# Tuning a minibinder against a bacterial nucleotidyl transferase domain protein

The target is a bacterial polymerase nucleotidyl transferase domain-containing protein, possibly a single domain of it.

Target sequence: MVSNKNDIIMFLQTHKDEMAQRFGVVSVGLFGSYARGEAREDSDIDIAIEIRSKKKSLGNFLGIRRYLEQQLGKTVDLGIESTLKPLAREMVAKEIIHV

Starting minibinder, 80 residues: SQATDLVFLVTIAAEDMGDDSEDTQKLLKKLQISKKARKLLKKIYKRLMKENPDEEAVAKQAFKELLKEFKKWLKKNPNQ

The two are predicted to dock like this:
């Protein structure tokens, strides 16, 4: 179970190639309270990804979220970075840590 | 501190179901610009998750219910 930003970043870095091969993830980043160092014990982990268009499906997206939650031991709020509304994208871009 | 983007899930659900109808395109556009539409989606999604916590099935059903309500709204508001 991860507890801080560095644990999460290390996990994402270590498993980046697996996520690319299994799920078609081409980009992954951490944002939100964990990225800002403001997370509490009950905070969700905010992760933004990009998925190869051929692999974009409801089942695959939900599979990625389940994989991350199982590995990180916390609830993951997963989003696709390119589908964020313009205001949200600006806010996320200021703090996101791509691995 | 935020939920997975329900508009994205419904958009993908529509694509997975092969629904590219004009009404669906209008609905998906409405979800991007209307807080009221997104609030209704959230309400439907929460109810369905309580009834059956199978998120893939819930996303598809939420799309179906929202599309049905949107078609009723279109009949009452033909200039939209």
């Amino acid at each position: 179970m991860v507890s801080n930003k560095n644990d999460i970043i290390m996990f994402l870095q270590t498993h980046k190639d697996e996520m690319a091969q299994r799920f078609g993830v081409v980009s992954v980043g951490l944002f939100g309270s964990y990225a800002r160092g403001e997370a509490r014990e009950d905070s969700d982990i905010d992760i933004a990804i990009e998925i190869r268009s051929k692999k974009k499906s409801l089942g695959n997206f939900l599979g990625i979220r389940r994989y991350l939650e199982q590995q990180l031991g916390k609830t993951v709020d997963l989003g696709i970075e390119s589908t964020l509304k313009p205001l949200a994208r600006e806010m996320v871009a200021k703090e996101i840590i791509h691995v | 501190s935020q939920a997975t983007d329900l508009v994205f899930l419904v958009t993908i659900a529509a694509e997975d179901m092969g629904d590219d109808s004009e009404d669906t395109q209008k609905l998906l556009k409405k979800l991007q610009i209307s807080k009221k539409a997104r609030k209704l989606l959230k309400k439907i999604y929460k109810r369905l998750m309580k009834e059956n916590p199978d998120e893939e099935a819930v996303a598809k059903q939420a799309f179906k219910e929202l599309l049905k309500e949107f078609k009723k709204w279109l009949k009452k508001n033909p200039n939209q």

The site centers on a target helix carrying Leu58, Phe61, Leu62 and Arg65, beside a strand that includes Asp77, Leu78 and Ile80. Binder helix 1 lies across both elements, while binder helix 4 meets the target helix. All structures here are models, and each verdict on whether binding rises, falls or holds comes from computation rather than measurement.

Each trial modifies the parent, meaning the best design so far. Substitutions carry forward only when the variant outranks that parent.

## The surface around target Phe61 and Arg65

Trial 1 makes L9A in helix 1, where binder Leu9 rests against target Phe61. With L9A, the design likely ranks below the parent as a binder. The model cannot place it reliably, but trimming leucine to a methyl group plausibly removes packing that this parent needs.

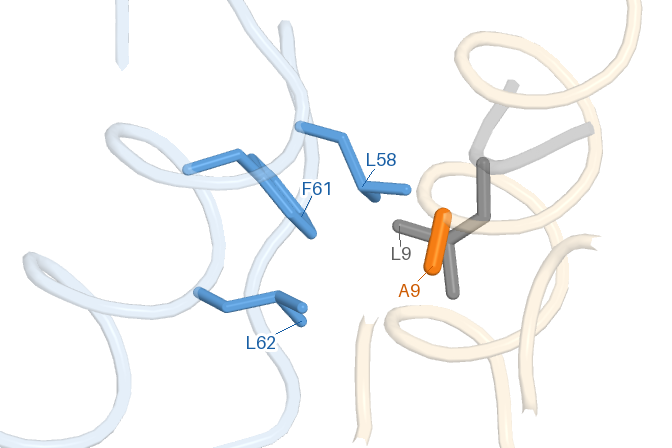
L9A is shown near target Leu58, Phe61 and Leu62, with the old side chain gray, the new one orange and the target's residues blue. The close-ups each come from a single predicted structure, whose polar contacts are dashed; the text goes by what most predictions agree on, which may be fewer bonds.

Trial 2, E55M, moves to helix 4. Binder Glu55 lies against target Leu62 and forms a salt bridge with target Arg65. Against the parent, E55M likely loses heavily on binding, and no dependable pose emerges. Methionine can offer nonpolar contact but no negative charge, which points to the salt bridge as the costly loss.

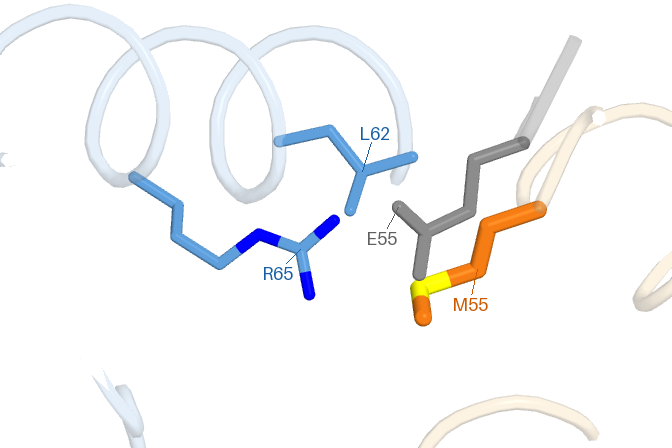
E55M is shown beside target Leu62 and Arg65.

Trial 3, F8K, replaces a binder ring that touches target Phe61, Ile80 and Thr83. Introduced into the binder, F8K gives a predicted affinity that is roughly conserved. Binder Lys8 forms a salt bridge with target Asp77, while binder Gln2 loses its backbone hydrogen bond to that residue and binder Ala59 leaves target Leu58. The new charge pair may offset the lost contacts. A tie leaves the parent in place.

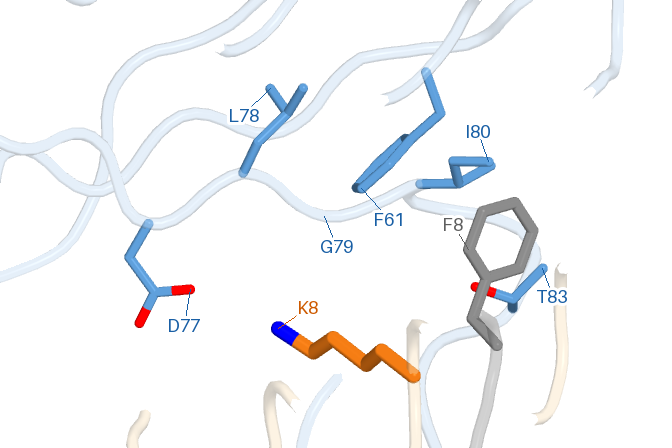
F8K is shown with target Phe61, Asp77, Ile80 and Thr83.

Trial 4, E56K/A59D, alters binder Glu56 and Ala59, both in contact with target Leu58. Modeling suggests that the pair greatly loosens binding relative to the parent, and it yields no trustworthy arrangement. Aspartate may be costly to strip of water beside a leucine, but the charge reversal at binder position 56 could also be responsible.

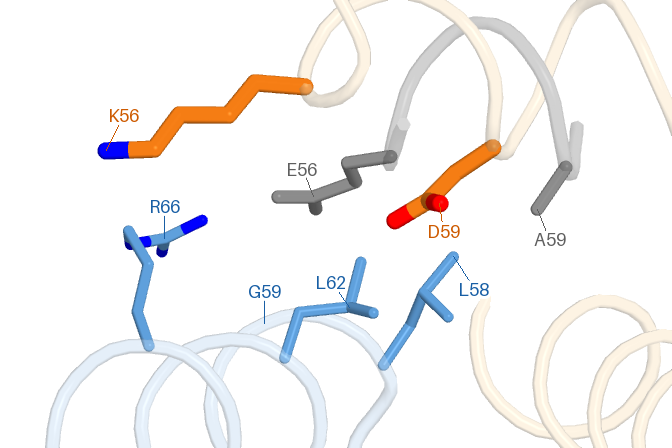
E56K/A59D is laid onto the parent's pose near target Leu58, Gly59, Leu62 and Arg66.

Trial 5, E55I, returns to the binder glutamate that touches target Leu62 and pairs with Arg65. E55I probably impairs binding severely. The pose is uncertain, but a branched hydrocarbon has no way to reproduce a salt bridge.

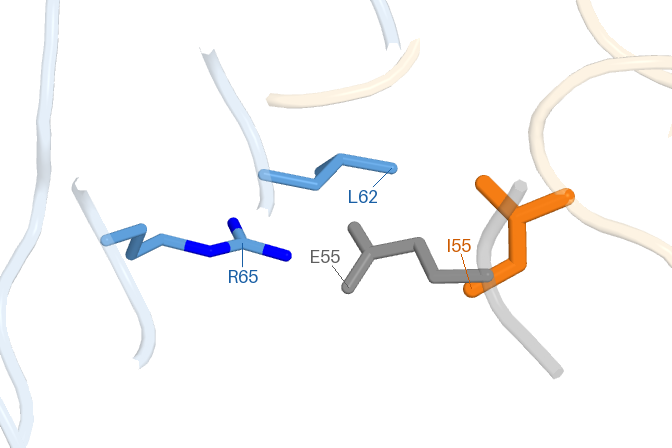
E55I is shown next to target Leu62 and Arg65.

Trial 6, L9E, puts an acid where binder Leu9 meets target Phe61. This variant's affinity probably sinks far below the parent's. Its contacts cannot be read with confidence, though a carboxylate would presumably give up favorable contact with water for little return on this nonpolar surface.

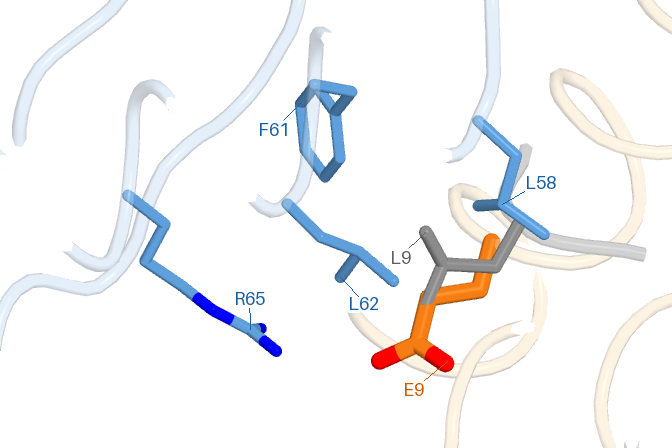
L9E is shown among target Leu58, Phe61, Leu62 and Arg65.

Trial 7, E55W, places a large ring where binder Glu55 engages target Leu62 and Arg65. With E55W, the design likely ranks far below the parent as a binder, and its placement is unresolved. Extra surface apparently cannot stand in for the negative charge.

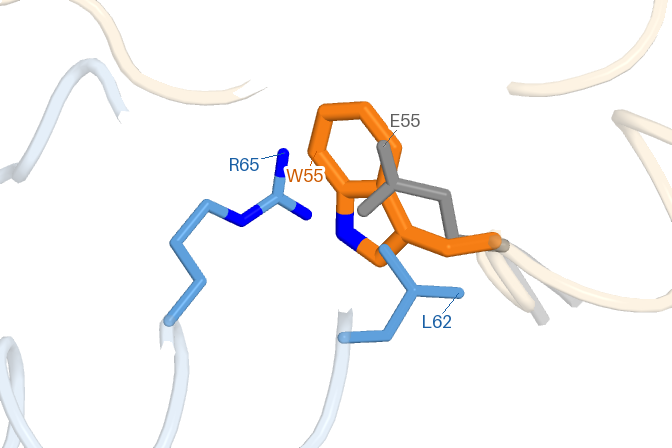
E55W is superimposed on the parent's pose beside target Leu62 and Arg65.

Trial 8, A3M, lengthens binder Ala3, which only grazes target Asp77. Against the parent, A3M likely ties on binding and is not kept. Methionine makes the same glancing contact, suggesting that its extra atoms find little to engage.

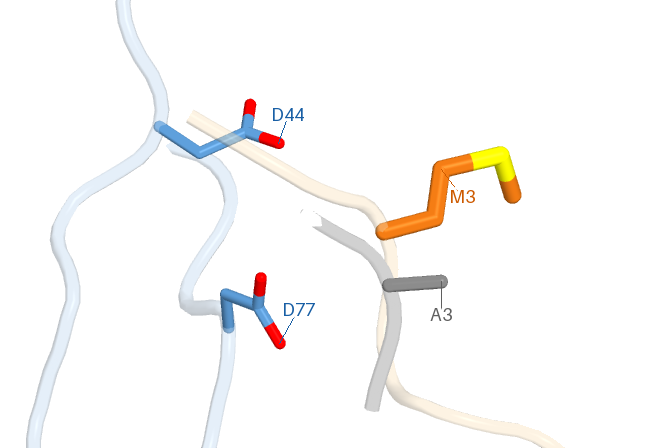
A3M is shown near target Asp44 and Asp77.

Trial 9, L9F, exchanges the binder leucine on target Phe61 for an aromatic residue. The substitution gives a computed affinity that is compromised, with no reliable pose to inspect. Because both side chains are hydrophobic, size or shape is the likelier problem.

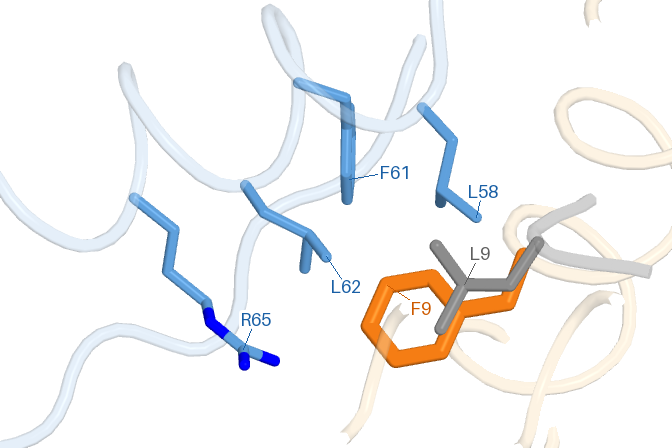
L9F is shown with target Leu58, Phe61, Leu62 and Arg65.

## Target Leu58 and the flanks of the site

Trial 10 combines D16R/E55Y. Binder Asp16 touches target Leu58 and hydrogen bonds to its backbone, while binder Glu55 contacts target Leu62 and Arg65. Modeling suggests much looser binding than the parent's and settles on no clear pose. Aspartate suits the exposed backbone NH groups at the start of a helix, so its loss may matter. However, the earlier trials suggest that losing binder Glu55 could suffice.

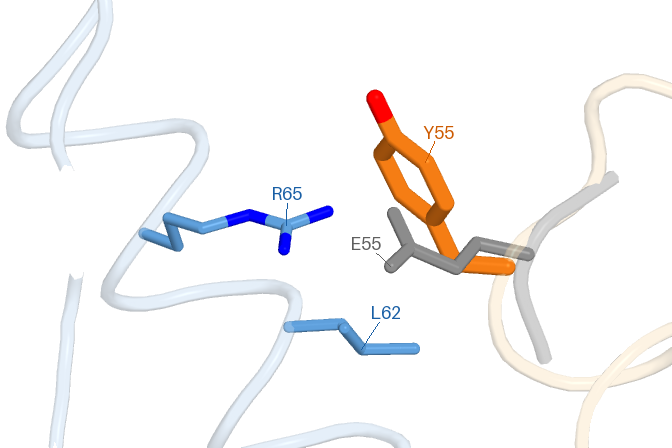
E55Y is laid onto the parent's pose next to target Leu62 and Arg65.

Trial 11 makes A13M/R38D. Binder Ala13 brushes target Leu58, and binder Arg38, in helix 3, sits near the similarly charged target Lys85. The pair probably impairs binding severely. Relieving charge repulsion looks helpful on paper, but without a credible pose or separate substitutions, the result remains unexplained.

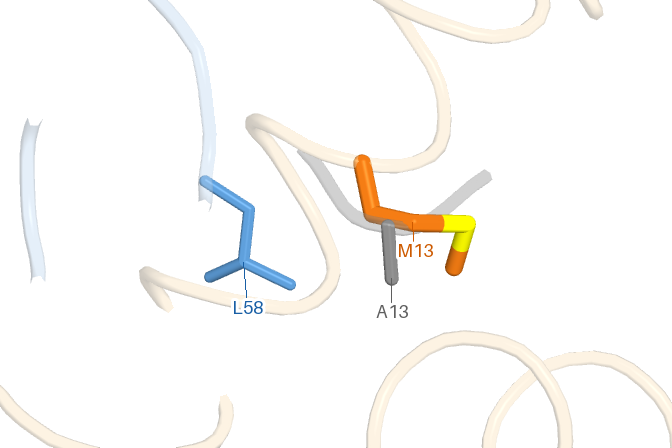
A13M is shown beside target Leu58.

Trial 12, I12L, shifts the branch point of binder Ile12, which lies against target Ser57 and Leu58. The variant's affinity probably rises above the parent's, and it becomes the new parent. Binder Leu12 keeps those contacts and also reaches target Lys56 and Phe61. Elsewhere, binder Ser1 gains a hydrogen bond to target Asp44, and binder Gln2 loses its backbone bond to target Asp77. Leucine branches farther from the backbone and generally suits helices better, which may allow a closer fit at the same size.

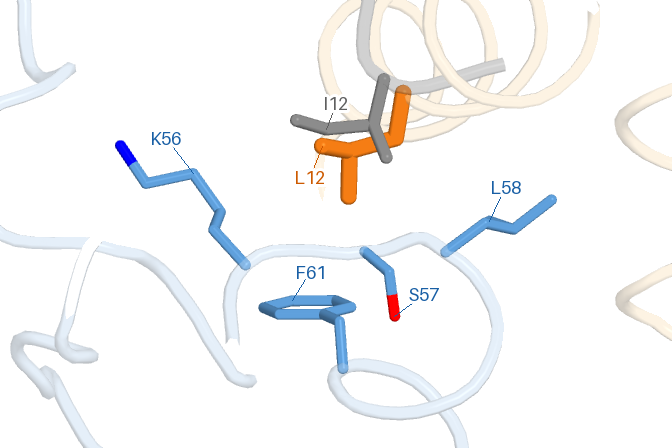
I12L is shown with target Lys56, Ser57, Leu58 and Phe61.

## Binder helix 1 between the target's helix and strand

Trial 13, F8T/L9A, shrinks two binder neighbors: Phe8, on target Phe61, Ile80 and Thr83, and Leu9, on target Phe61. With F8T/L9A, the design likely ranks above the parent as a binder, so both substitutions join I12L.

Binder Thr8 still meets target Phe61 and Ile80, while binder Ala9 only skims target Leu58, Phe61 and Leu62. Binder Asp5 gains packing and a salt bridge with target Arg65, and binder Gln2 recovers its backbone bond to target Asp77, although binder Asp16 no longer rests on target Leu58. Smaller side chains may let the start of helix 1 settle better. Recall that L9A alone ranks lower in trial 1: its effect may depend on F8T, I12L or both, and neither new substitution can be credited separately.

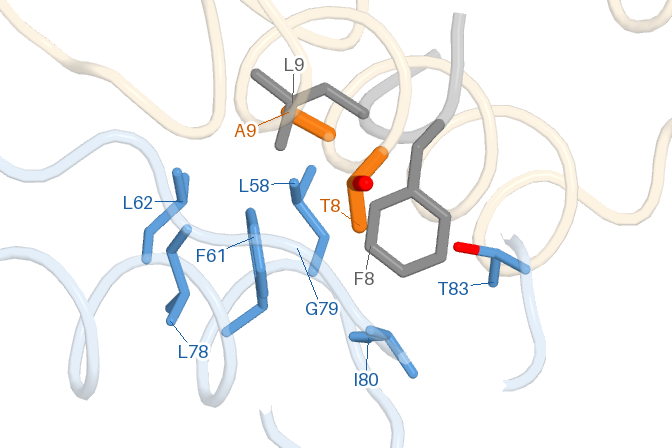
F8T/L9A is shown among target Leu58, Phe61, Leu62, Ile80 and Thr83.

Trial 14 makes D5I. Binder Asp5 touches target Arg65, Asp77 and Leu78, pairing with the arginine but sitting close to the like-charged aspartate. Its backbone hydrogen bonds to target Asp77 and to the backbone of Leu78. Against the parent, D5I likely loses on binding. Binder Ile5 contacts target Phe61 and Arg65 and keeps the bond to Asp77, but the salt bridge and the bond to Leu78 disappear. Branching close to the backbone may disturb the fit against the strand more than the new packing can repay.

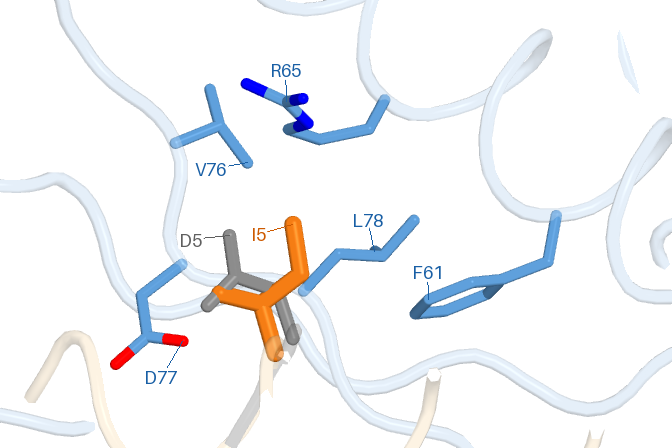
D5I is shown with target Phe61, Arg65, Asp77 and Leu78.

Trial 15, T8R, replaces the binder threonine lying on target Phe61 and Ile80. Introduced into this parent, T8R gives a predicted affinity that is severely compromised, and no convincing pose results. Lysine is tolerated here in the starting design, so charge alone is a weak explanation. Arginine's broader tip, or less room in the current parent, may be responsible.

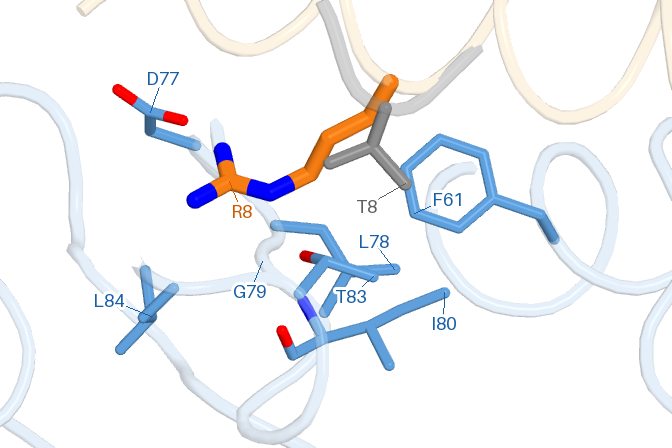
T8R is shown near target Phe61, Asp77, Ile80, Thr83 and Leu84.

Trial 16 makes T4F. In this parent, binder Thr4 contributes a backbone hydrogen bond to target Asp77. The modeled complex suggests that T4F tightens binding, and it is carried forward. Binder Phe4 preserves that bond and reaches target Ala88. The ring plausibly adds nonpolar contact where the threonine side chain contributes little.

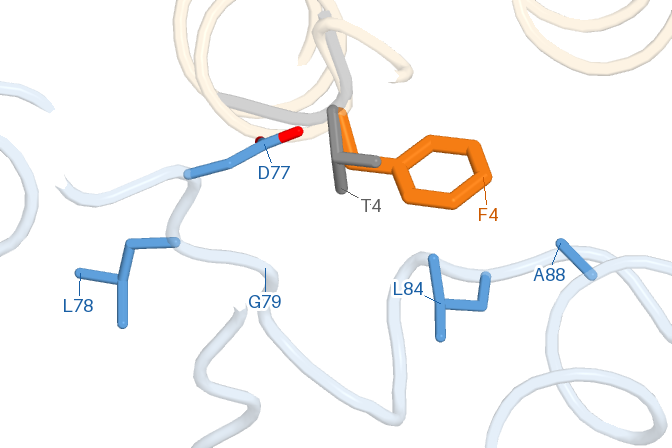
T4F is shown with target Asp77, Leu84 and Ala88.

Trial 17, A9Y/L12F, enlarges two binder residues. Ala9 lightly touches target Leu58, Phe61 and Leu62, and binder Leu12 sits against target Lys56, Leu58 and Phe61. The pair probably impairs binding greatly.

Binder Tyr9 lies on target Phe61 and Leu62 and hydrogen bonds to Arg65. Binder Phe12 adds target Ser57 and Ile80, and binder Asp16 gains contacts with target Ser57 and Leu58. Yet binder Gln2, Ala3 and Phe4 all lose their backbone bonds to target Asp77. The rings may lever the start of the helix off the strand, so local gains can mislead.

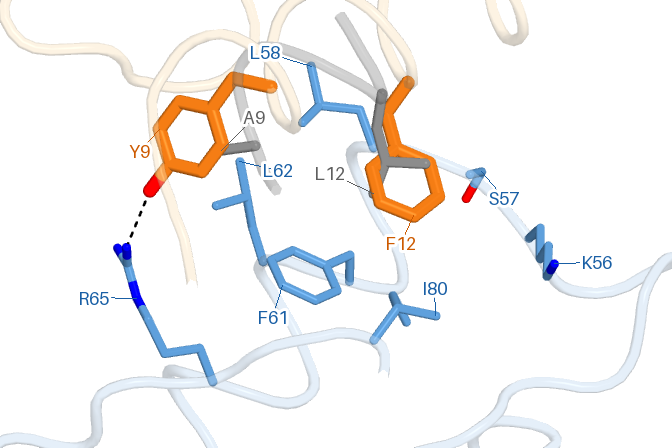
A9Y/L12F is shown among target Lys56, Leu58, Phe61, Leu62, Arg65 and Ile80.

Trial 18, T8N/L12W, changes binder Thr8, on target Phe61 and Ile80, and binder Leu12, on target Lys56, Leu58 and Phe61. The variant's affinity probably falls far below the parent's.

Binder Asn8 keeps the packing and hydrogen bonds to target Thr83, while binder Trp12 trades target Lys56 for Ser57 and Ile80. Other gains include a salt bridge from binder Glu55 to target Arg66. However, binder Gln32, in helix 2, loses its hold on target Leu84 and Lys85. Tryptophan's bulk may shift the binder away from that loop, though asparagine could share the blame.

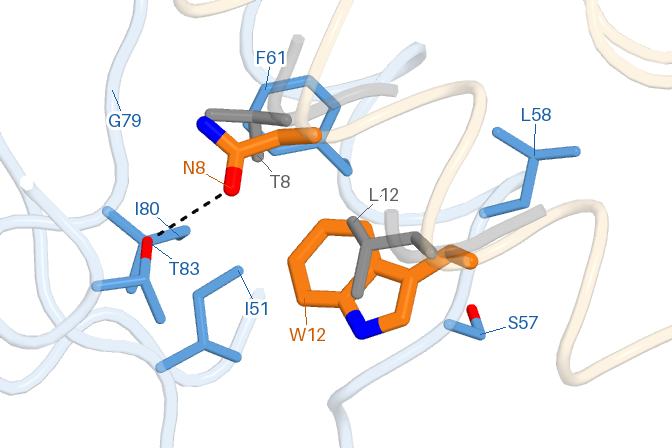
T8N/L12W is shown with target Ser57, Leu58, Phe61, Ile80 and Thr83.

Trial 19, D5Y, revisits the binder aspartate that pairs with target Arg65 and bonds through its backbone to target Asp77 and Leu78. With D5Y, the design likely ranks above the parent as a binder, and it is kept.

Binder Tyr5 lies against target Phe61, Leu62 and Arg65 and, unlike isoleucine, retains the backbone bond to Leu78 as well as Asp77. Binder Gln2 gains hydrogen bonds to target Asp44, Arg65 and the Val76 backbone, while binder Phe4 leaves target Ala88. The salt bridge here thus seems expendable when a ring adds packing, removes repulsion and preserves the backbone fit.

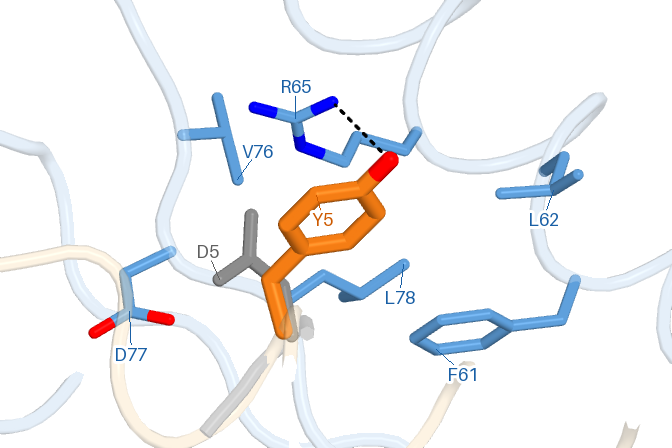
D5Y is shown with target Phe61, Leu62, Arg65, Val76, Asp77 and Leu78.

## The whole interface

The best design carries T4F/D5Y/F8T/L9A/I12L. It has a confidently modeled interface and is predicted to bind far better than the start.

Final sequence: SQAFYLVTAVTLAAEDMGDDSEDTQKLLKKLQISKKARKLLKKIYKRLMKENPDEEAVAKQAFKELLKEFKKWLKKNPNQ

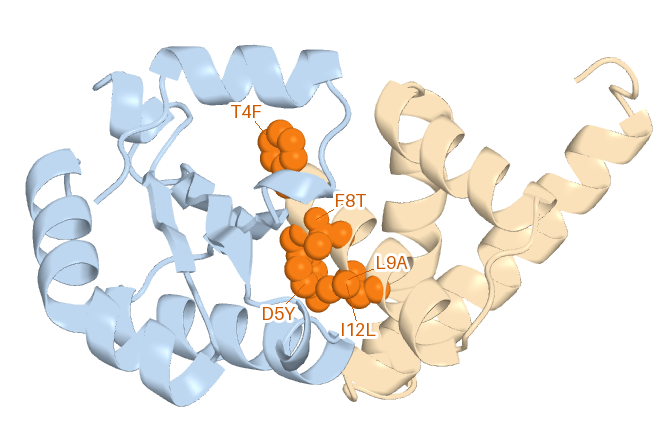
The final complex is shown with the target pale blue, the binder pale orange and the side chains that differ from the start as orange spheres.

The predictions favor a binder whose backbone at positions 2 to 5 hydrogen bonds to target Asp77, with position 5 also bonding to target Leu78. Aromatic side chains suit this end: in the final model, binder Phe4 meets target Phe31, Asp77 and Leu84, and binder Tyr5 covers target Phe61, Leu62 and Arg65.

Farther along binder helix 1, they favor compact Thr8 and Ala9 together, alongside Leu12. On helix 4, the clearest preference is for binder Glu55, whose negative charge pairs with target Arg65 and Arg66. Binder Asp16, Glu56, Ala59 and Lys60 surround target Leu58, and binder Lys29 and Gln32 meet target Lys85, though none of these is tested alone.

The predictions argue against hydrophobic replacements for binder Glu55, an acid or ring at position 9, arginine at 8, isoleucine at 5, and the tested combinations with large rings at 12. Added packing is expected to help most when it leaves the binder seated against the target's strand and nearby loop.